# Nanobody mutations against the Lj965 prophage protein

The target was the Lj965 prophage protein from Leuconostoc, possibly just one domain of it.

Target sequence: MSNQQLFTQLKQLAKLVEGNSVTVPAFSKESRTLLKDKATRNSKFDLIINKKGHRNKDIFSLVIMSSNYPDKIMMRLDYSGSSHKGVETPHVHIFDEQHDFGSKAISLQNLSSIMINQYMDALTWFLKENSVDMSGVQIQETIV

Starting nanobody, numbered sequentially along the chain: EVQLVESGGGLVQAGGSLRLSCVASGIIVEDNIMAWYRQPPGNERDWVATIFGLSTFYADSVKGRFTVSRDNAKNTLYLQMNSLEPEDTATYYCWDALNNIWGQGTLVTVSS

This is the structural model for those sequences.
Amino acid sequence: MSNQQLFTQLKQLAKLVEGNSVTVPAFSKESRTLLKDKATRNSKFDLIINKKGHRNKDIFSLVIMSSNYPDKIMMRLDYSGSSHKGVETPHVHIFDEQHDFGSKAISLQNLSSIMINQYMDALTWFLKENSVDMSGVQIQETIV
Amino acid sequence: EVQLVESGGGLVQAGGSLRLSCVASGIIVEDNIMAWYRQPPGNERDWVATIFGLSTFYADSVKGRFTVSRDNAKNTLYLQMNSLEPEDTATYYCWDALNNIWGQGTLVTVSS
């Protein structure tokens, strides 16, 4: 199986949220949520939400990682922060072969069929794009 | 221009420790997804550890023995390797995932 075929299969696997909750962390913090393959429970994924600031700016970043993918990282979304090679945030890095294993950024609005006006829109897009089953799942924002 | 320069490799006896460094220029290590890989002699490059934000991830073969970290003021990635085994003998590379850039590597030899 090619690396590209494996990436596509892992991205399309329906994933369940362990604990039925996704926590958006407090300012300057990070959260890690475990996801599992809905059908077999054999594949594990980590969803990481990071709000660590850089150069007087808050950064909101999302990463999904897979224990079954050789490079581990599948996708990163930067909602805010610096442009990457001329592509302004919000933008996405896709770590498959077609996107040179994450070195190319793509504007999020070019990928999303809905308008992205706030970070929660980007989070919702990211979860859906990676086949996360949100039935019965609460998104909890940490205040203070 | 992005450059990654590994150092700290050498010869060490089994059970010993080494700390590898990867000094970066042209990127900010703190903002990137950074990783260590190793290539044993005559074999393919294997993943060792990844650091992103406050999270660290390790291959099962090194978990509990190796620690990835960074010093943001020095823009430097580290790999602390403890309880080294002959099977850890390899050339170790740092990797900047967002730019797909590799360092030139540093050789670690663990003698029995």

The structures and binding effects described here are computed predictions, not measurements.

## CDR1 and CDR2 contacts

The first candidate, D31S, ranked far lower than the starting nanobody. Asp31 in CDR1 had made a backbone hydrogen bond to target Arg76, and with serine there was no reliable pose. Serine has the same backbone groups, so that bond alone does not explain the drop.

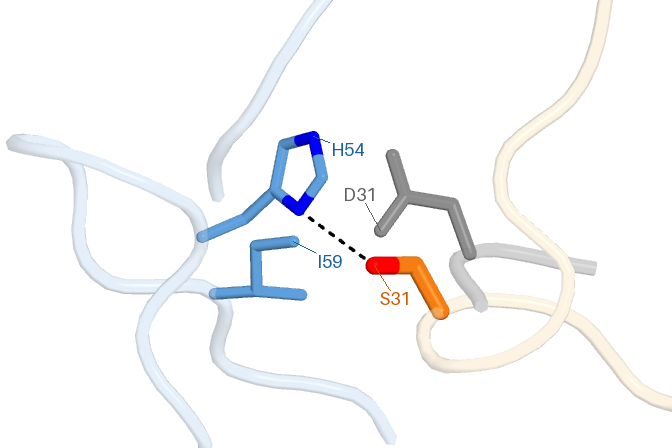
D31S near target His54 and Ile59, with the old side chain in gray, the new one in orange and target residues in blue. In every panel, a dashed line is a polar contact in that particular model; the discussion ignores those that don't recur across predictions.

S55V ranked lower than the start. Ser55 in CDR2 had hydrogen-bonded to target Glu30 through both backbone and side chain. Valine has no hydroxyl to offer a carboxylate, which may be why the complex could not be modelled with confidence.

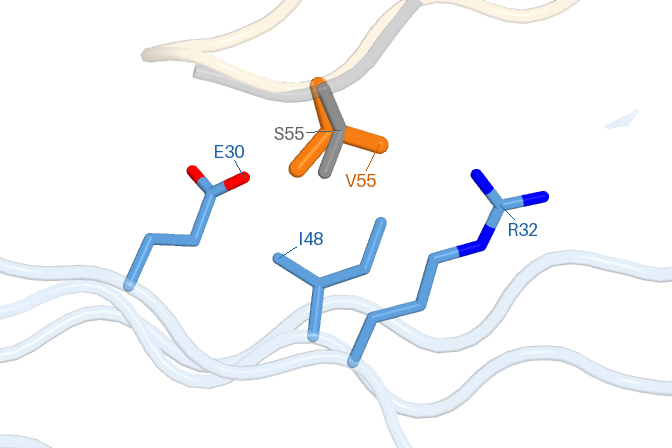
S55V laid onto the earlier design's pose, beside target Glu30, Arg32 and Ile48.

With N32F+S55A, the ranking fell far lower. The binder's Asn32 had only grazed target Arg76, while alanine again removed the hydroxyl that bonded to target Glu30. No dependable pose emerged, and either mutation could have been responsible.

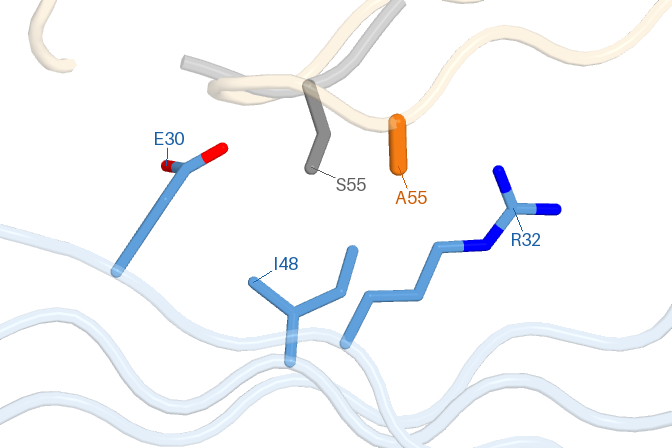
S55A beside target Glu30, Arg32 and Ile48.

F57L+L98D also ranked far lower. Phe57 in CDR2 had rested against target Arg32, Asp46, Ile48 and Met65, and Leu98 in CDR3 against target Arg76 and His93. The pair removed an aromatic ring and added a charge at once, and the placement was too uncertain to separate their effects.

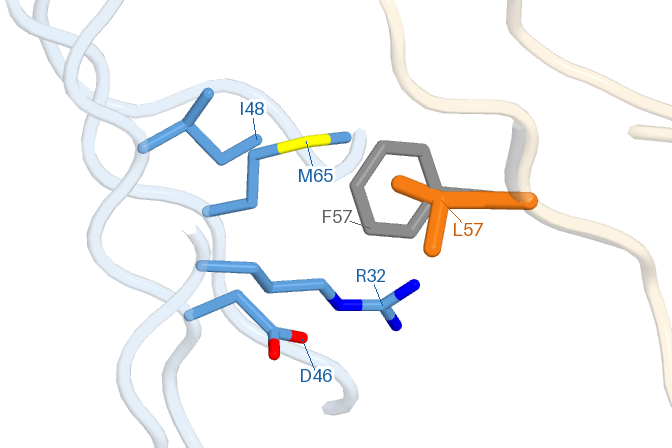
F57L laid onto the earlier design's pose, among target Arg32, Asp46, Ile48 and Met65.

L54E+N99D ranked higher and became the working design. In CDR2, Glu54 kept Leu54's backbone hydrogen bond to target Glu30 and added packing and a salt bridge with target Lys52. Binder Ile33 also gained contact with target Val63. Asp99 in CDR3, like the asparagine before it, only brushed target His84, Lys85 and Ser103. The new charge pair is a plausible explanation, although neither mutation was tested alone.

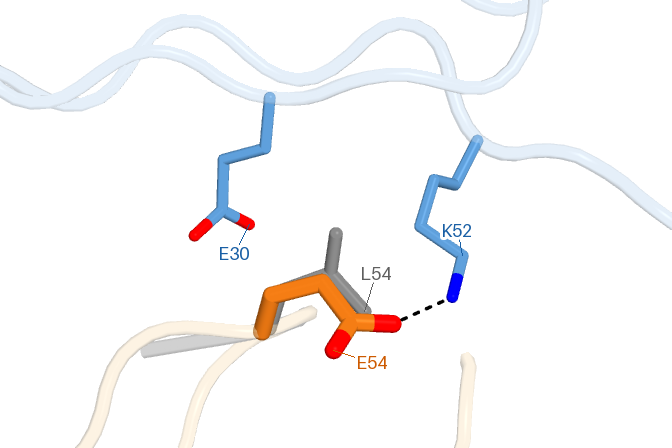
L54E with target Glu30 and Lys52.

## Packing around CDR2 and CDR3

W95R ranked lower than the working design. Trp95 in CDR3 had lain against target Asp71 and Ile73, whereas arginine made a salt bridge to Asp71 and no longer packed on Ile73. Binder Ile33 also lost target Val63 and Arg76, and binder Phe52 lost target Asn50. The charge pair apparently could not make up for the broad ring and the packing around it.

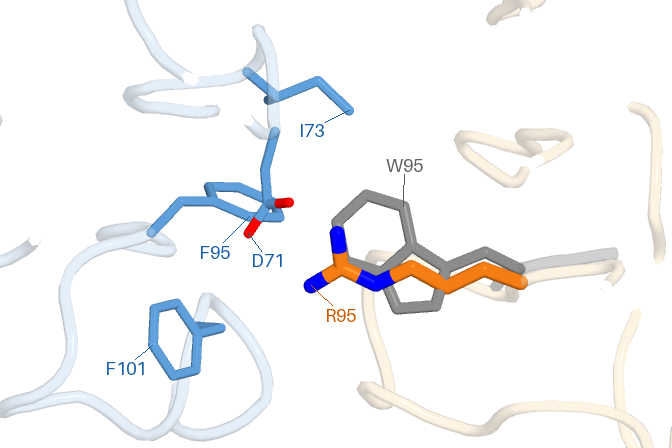
W95R among target Asp71, Ile73, Phe95 and Phe101.

F57S on its own ranked far lower. Where phenylalanine had covered target Arg32, Asp46, Ile48 and Met65, serine hardly reached Arg32 and Met65. This patch, with its nonpolar isoleucine and methionine, seems to need a large side chain to cover it.

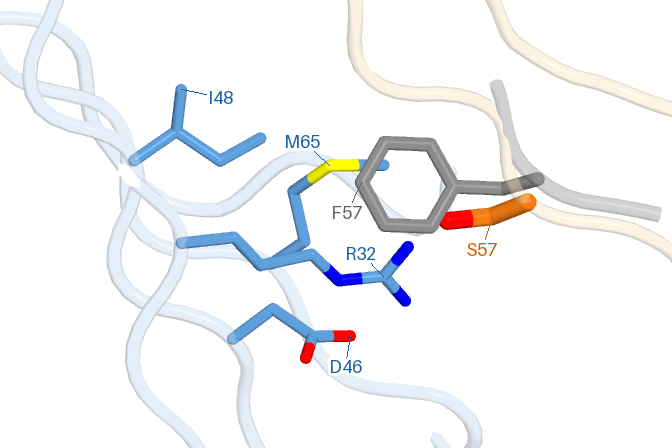
F57S facing target Arg32, Asp46, Ile48 and Met65.

The next candidate, T50N+L98F, came out far lower. Asn50 in CDR2 preserved threonine's contact with target Met65 and added a hydrogen bond to the backbone of target Asp71. Phe98 kept target His93 but exchanged Arg76 for His84, and binder Ile33 lost Arg76 too. Reduced contact with that arginine may have outweighed the extra bond, though the two mutations cannot be judged separately.

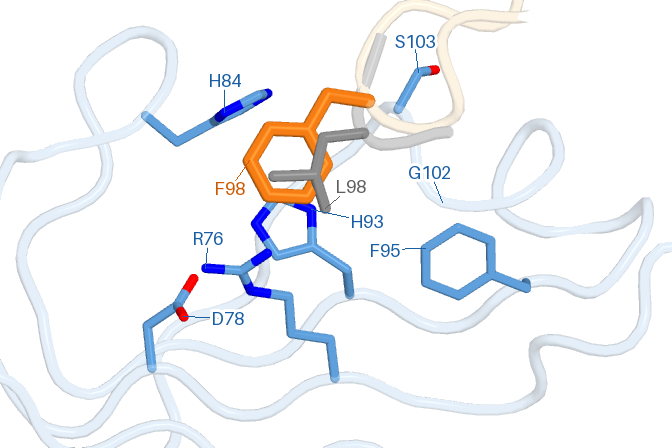
L98F with target Arg76, His84, His93 and their neighbours.

I28Y+F57W earned a higher ranking, and both mutations joined the working design. Tyr28 in CDR1 packed against target Arg55, as isoleucine had. Trp57 still covered target Arg32, Ile48 and Met65, and now hydrogen-bonded to Asp46, while binder Ile33 lost contact with target Arg76. Tryptophan's large ring and NH donor look well suited to a nonpolar patch bordered by an acid, but Tyr28 may share the credit.

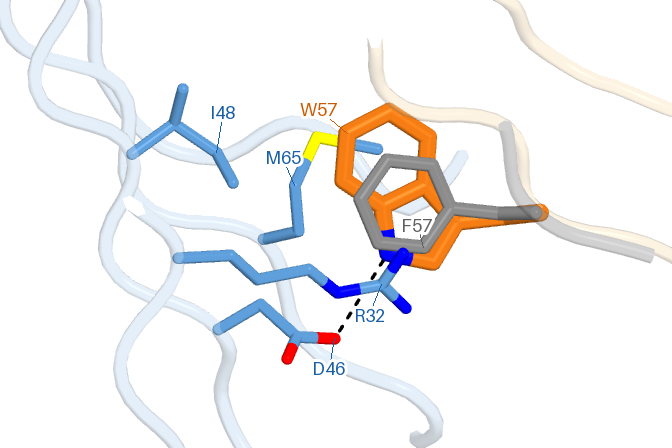
F57W against target Arg32, Asp46, Ile48 and Met65.

G53L+L98S ranked far lower, with no trustworthy pose. Gly53 in CDR2 had made only marginal contact with target Glu30 and Asn50, and Leu98 had packed against target Arg76 and His93. Leucine might have crowded the loop at 53, or serine might have offered too little at 98.

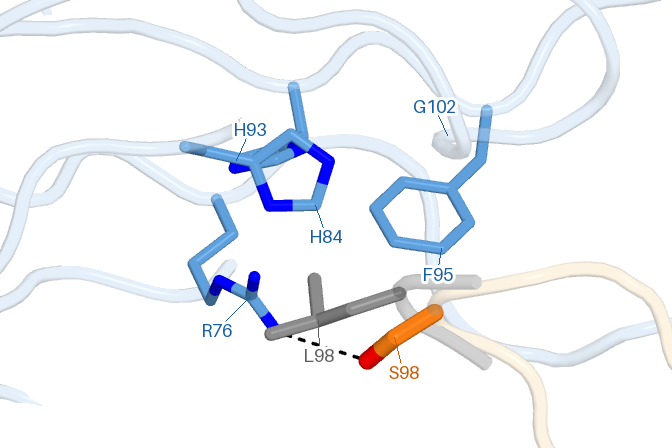
L98S near target Arg76, His84, His93, Phe95 and Gly102.

For F52L+T56R, both in CDR2, the ranking was lower. Phe52 had spanned target Ile48, Asn50, Val63 and Arg76, but leucine reached only the two nonpolar residues. Thr56 had made a backbone hydrogen bond to target Arg32, which Arg56 scarcely touched. Both the smaller packing surface and the lost bond could have contributed.

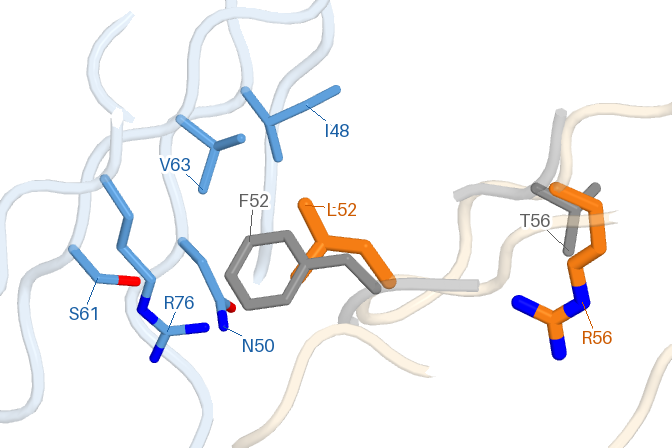
F52L+T56R, shown with target Ile48, Asn50, Ser61, Val63 and Arg76.

## The surfaces around target Arg76 and Glu30

L98D by itself ranked higher and was carried into the working design. Aspartate gave up leucine's contact with target His93 but stayed against Arg76 and formed a salt bridge with it. Binder Ile33 regained Arg76, and binder Asp31 gained a hydrogen bond to the backbone of target His54. Complementing the arginine's charge seems to have mattered more than nonpolar bulk. This suggests that F57L drove the earlier F57L+L98D result, although the background had since changed.

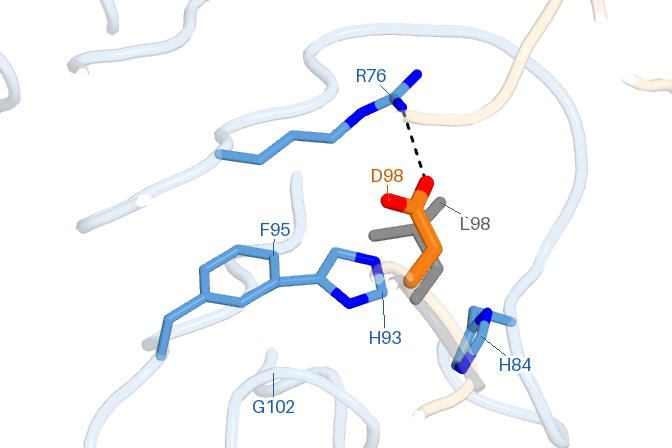
L98D with target Arg76, His84, His93, Phe95 and Gly102.

Y28S+S55R ranked far lower than the updated working design. Tyr28 had by now settled against target His54, and serine made no steady contact in its place. Arg55 in the binder lost serine's bonds to target Glu30 and lay against target Arg32, bringing two positive charges together. Three other binder contacts went as well: Asp31's packing on target His54, Thr50's on target Met65, and Thr56's backbone bond to target Arg32.

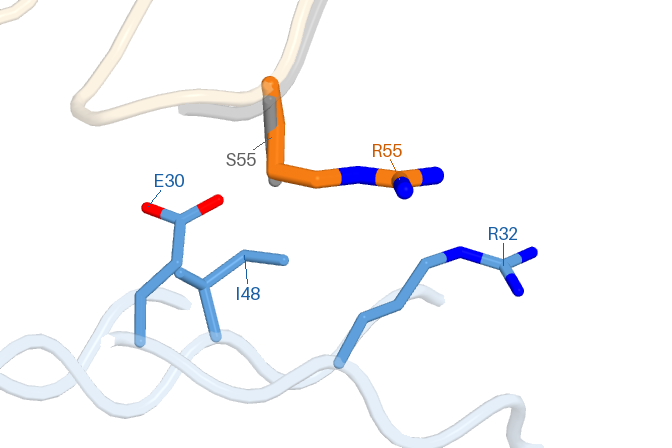
S55R beside target Glu30, Arg32 and Ile48.

N32Y+D99E placed lower. The binder's Tyr32 barely reached target Arg76, just like asparagine, while the longer Glu99 packed against target His84, which aspartate had only skimmed. These contacts do not account for the decline.

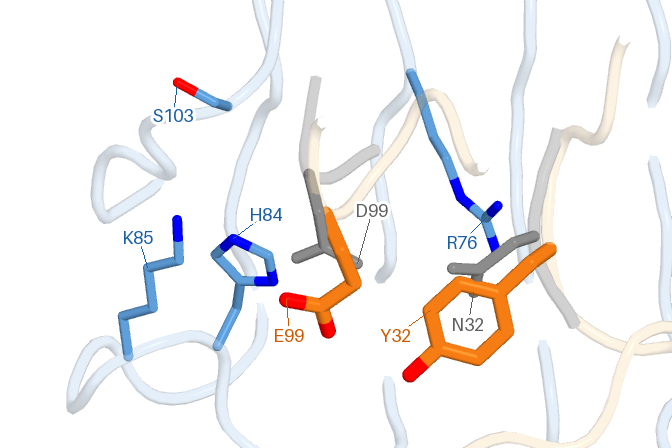
N32Y+D99E with target Arg76, His84, Lys85 and Ser103.

Tried alone, S55R ranked far lower. This time arginine formed a salt bridge with target Glu30 and packed on target Arg32, but serine's hydrogen bonds were gone. Binder Thr56 and Trp57 lost their contacts with that arginine, and Trp95 lost target Ile73. Together with the valine and alanine candidates, this suggests a site for a small hydrogen-bonding side chain, where even a complementary charge is a poor substitute.

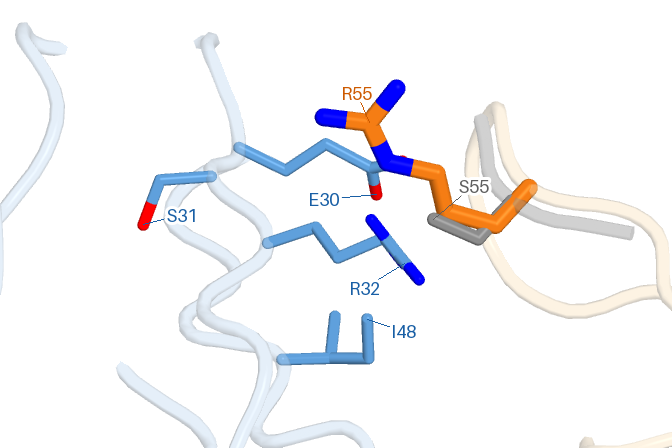
S55R with target Glu30, Ser31, Arg32 and Ile48.

## CDR3 and the adjoining target loops

N100L ranked far lower. The binder's Asn100 had hydrogen-bonded to target Asp100, whereas leucine packed against target Val87 in a different binding pose. The polar contact may have helped hold the nanobody's orientation, a job that a hydrocarbon side chain could not do in the same way.

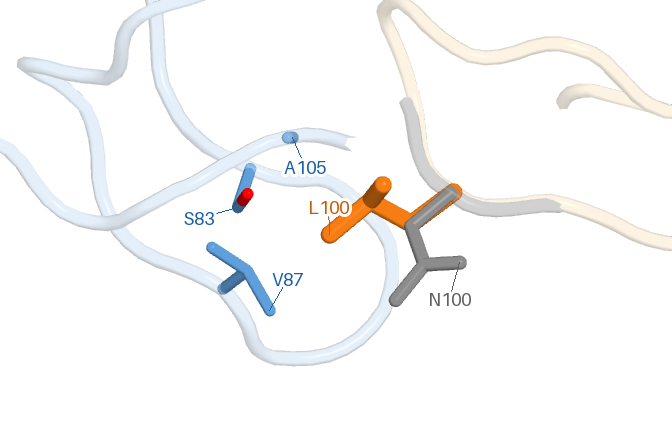
N100L near target Ser83, Val87 and Ala105, with the old binder laid onto the new pose.

N32T+D98I ended up far lower. Thr32 in the binder remained marginal to target Arg76. Ile98 packed against target Arg76, His93 and Phe95 and made a backbone hydrogen bond with Ser103, but the salt bridge was lost. Binder Tyr28 gained packing and a hydrogen bond with target Arg55, and binder Ala97 gained target Phe95. Meanwhile, binder Asp31 lost its bond to target His54, Ile33 lost target Arg76, and Thr50 lost target Met65. The added contacts apparently did not compensate, consistent with a preference for an acid at 98, though N32T may also have contributed.

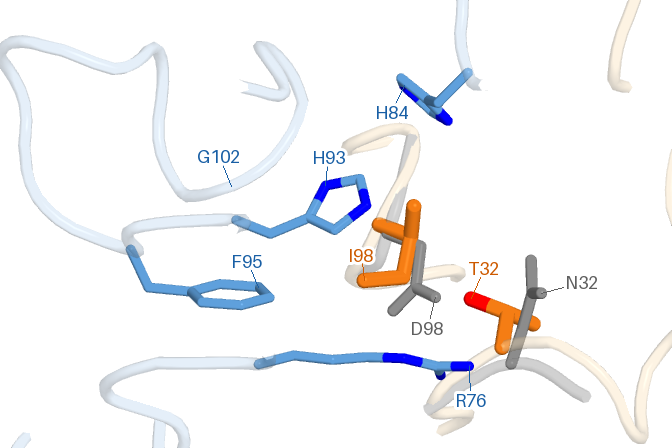
N32T+D98I with target Arg76, His84, His93, Phe95 and Gly102.

## What the target favors

The best design carried I28Y+L54E+F57W+L98D+N99D. It ranked far higher than the start, and its interface was predicted with confidence.

Final sequence: EVQLVESGGGLVQAGGSLRLSCVASGIYVEDNIMAWYRQPPGNERDWVATIFGESTWYADSVKGRFTVSRDNAKNTLYLQMNSLEPEDTATYYCWDADDNIWGQGTLVTVSS

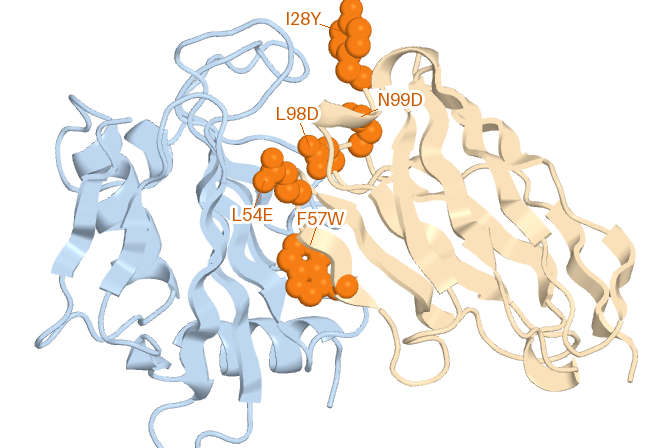
The whole final complex, with the target in pale blue, the binder in pale orange and the side chains that differ from the start as orange spheres.

The predictions favor large aromatic side chains on the target's nonpolar surfaces. Binder Trp57 covered target Ile48 and Met65 while bonding to Asp46, binder Phe52 spanned target Ile48, Asn50, Val63 and Arg76, and binder Trp95 lay on target Asp71 and Ile73. Binder Ile33 and Tyr28 added packing, the latter on target His54.

They also favor acids facing specific basic residues. The clearest case was binder Asp98 with target Arg76. Binder Glu54 paired with target Lys52 despite lying near target Glu30, though its benefit was never isolated. Among the smaller polar residues, the predictions support keeping binder Ser55 for target Glu30, Asn100 for target Asp100, and Asp31 beside target His54 and Arg76.

The changes to avoid, on this computed evidence, are shrinking the aromatics, putting nonpolar side chains at binder positions 55 or 100, and trading Asp98 for nonpolar bulk. Arginine at binder position 55 or 95 was also disfavored even when it made a salt bridge, probably because it displaced the hydrogen bonds and packing already there.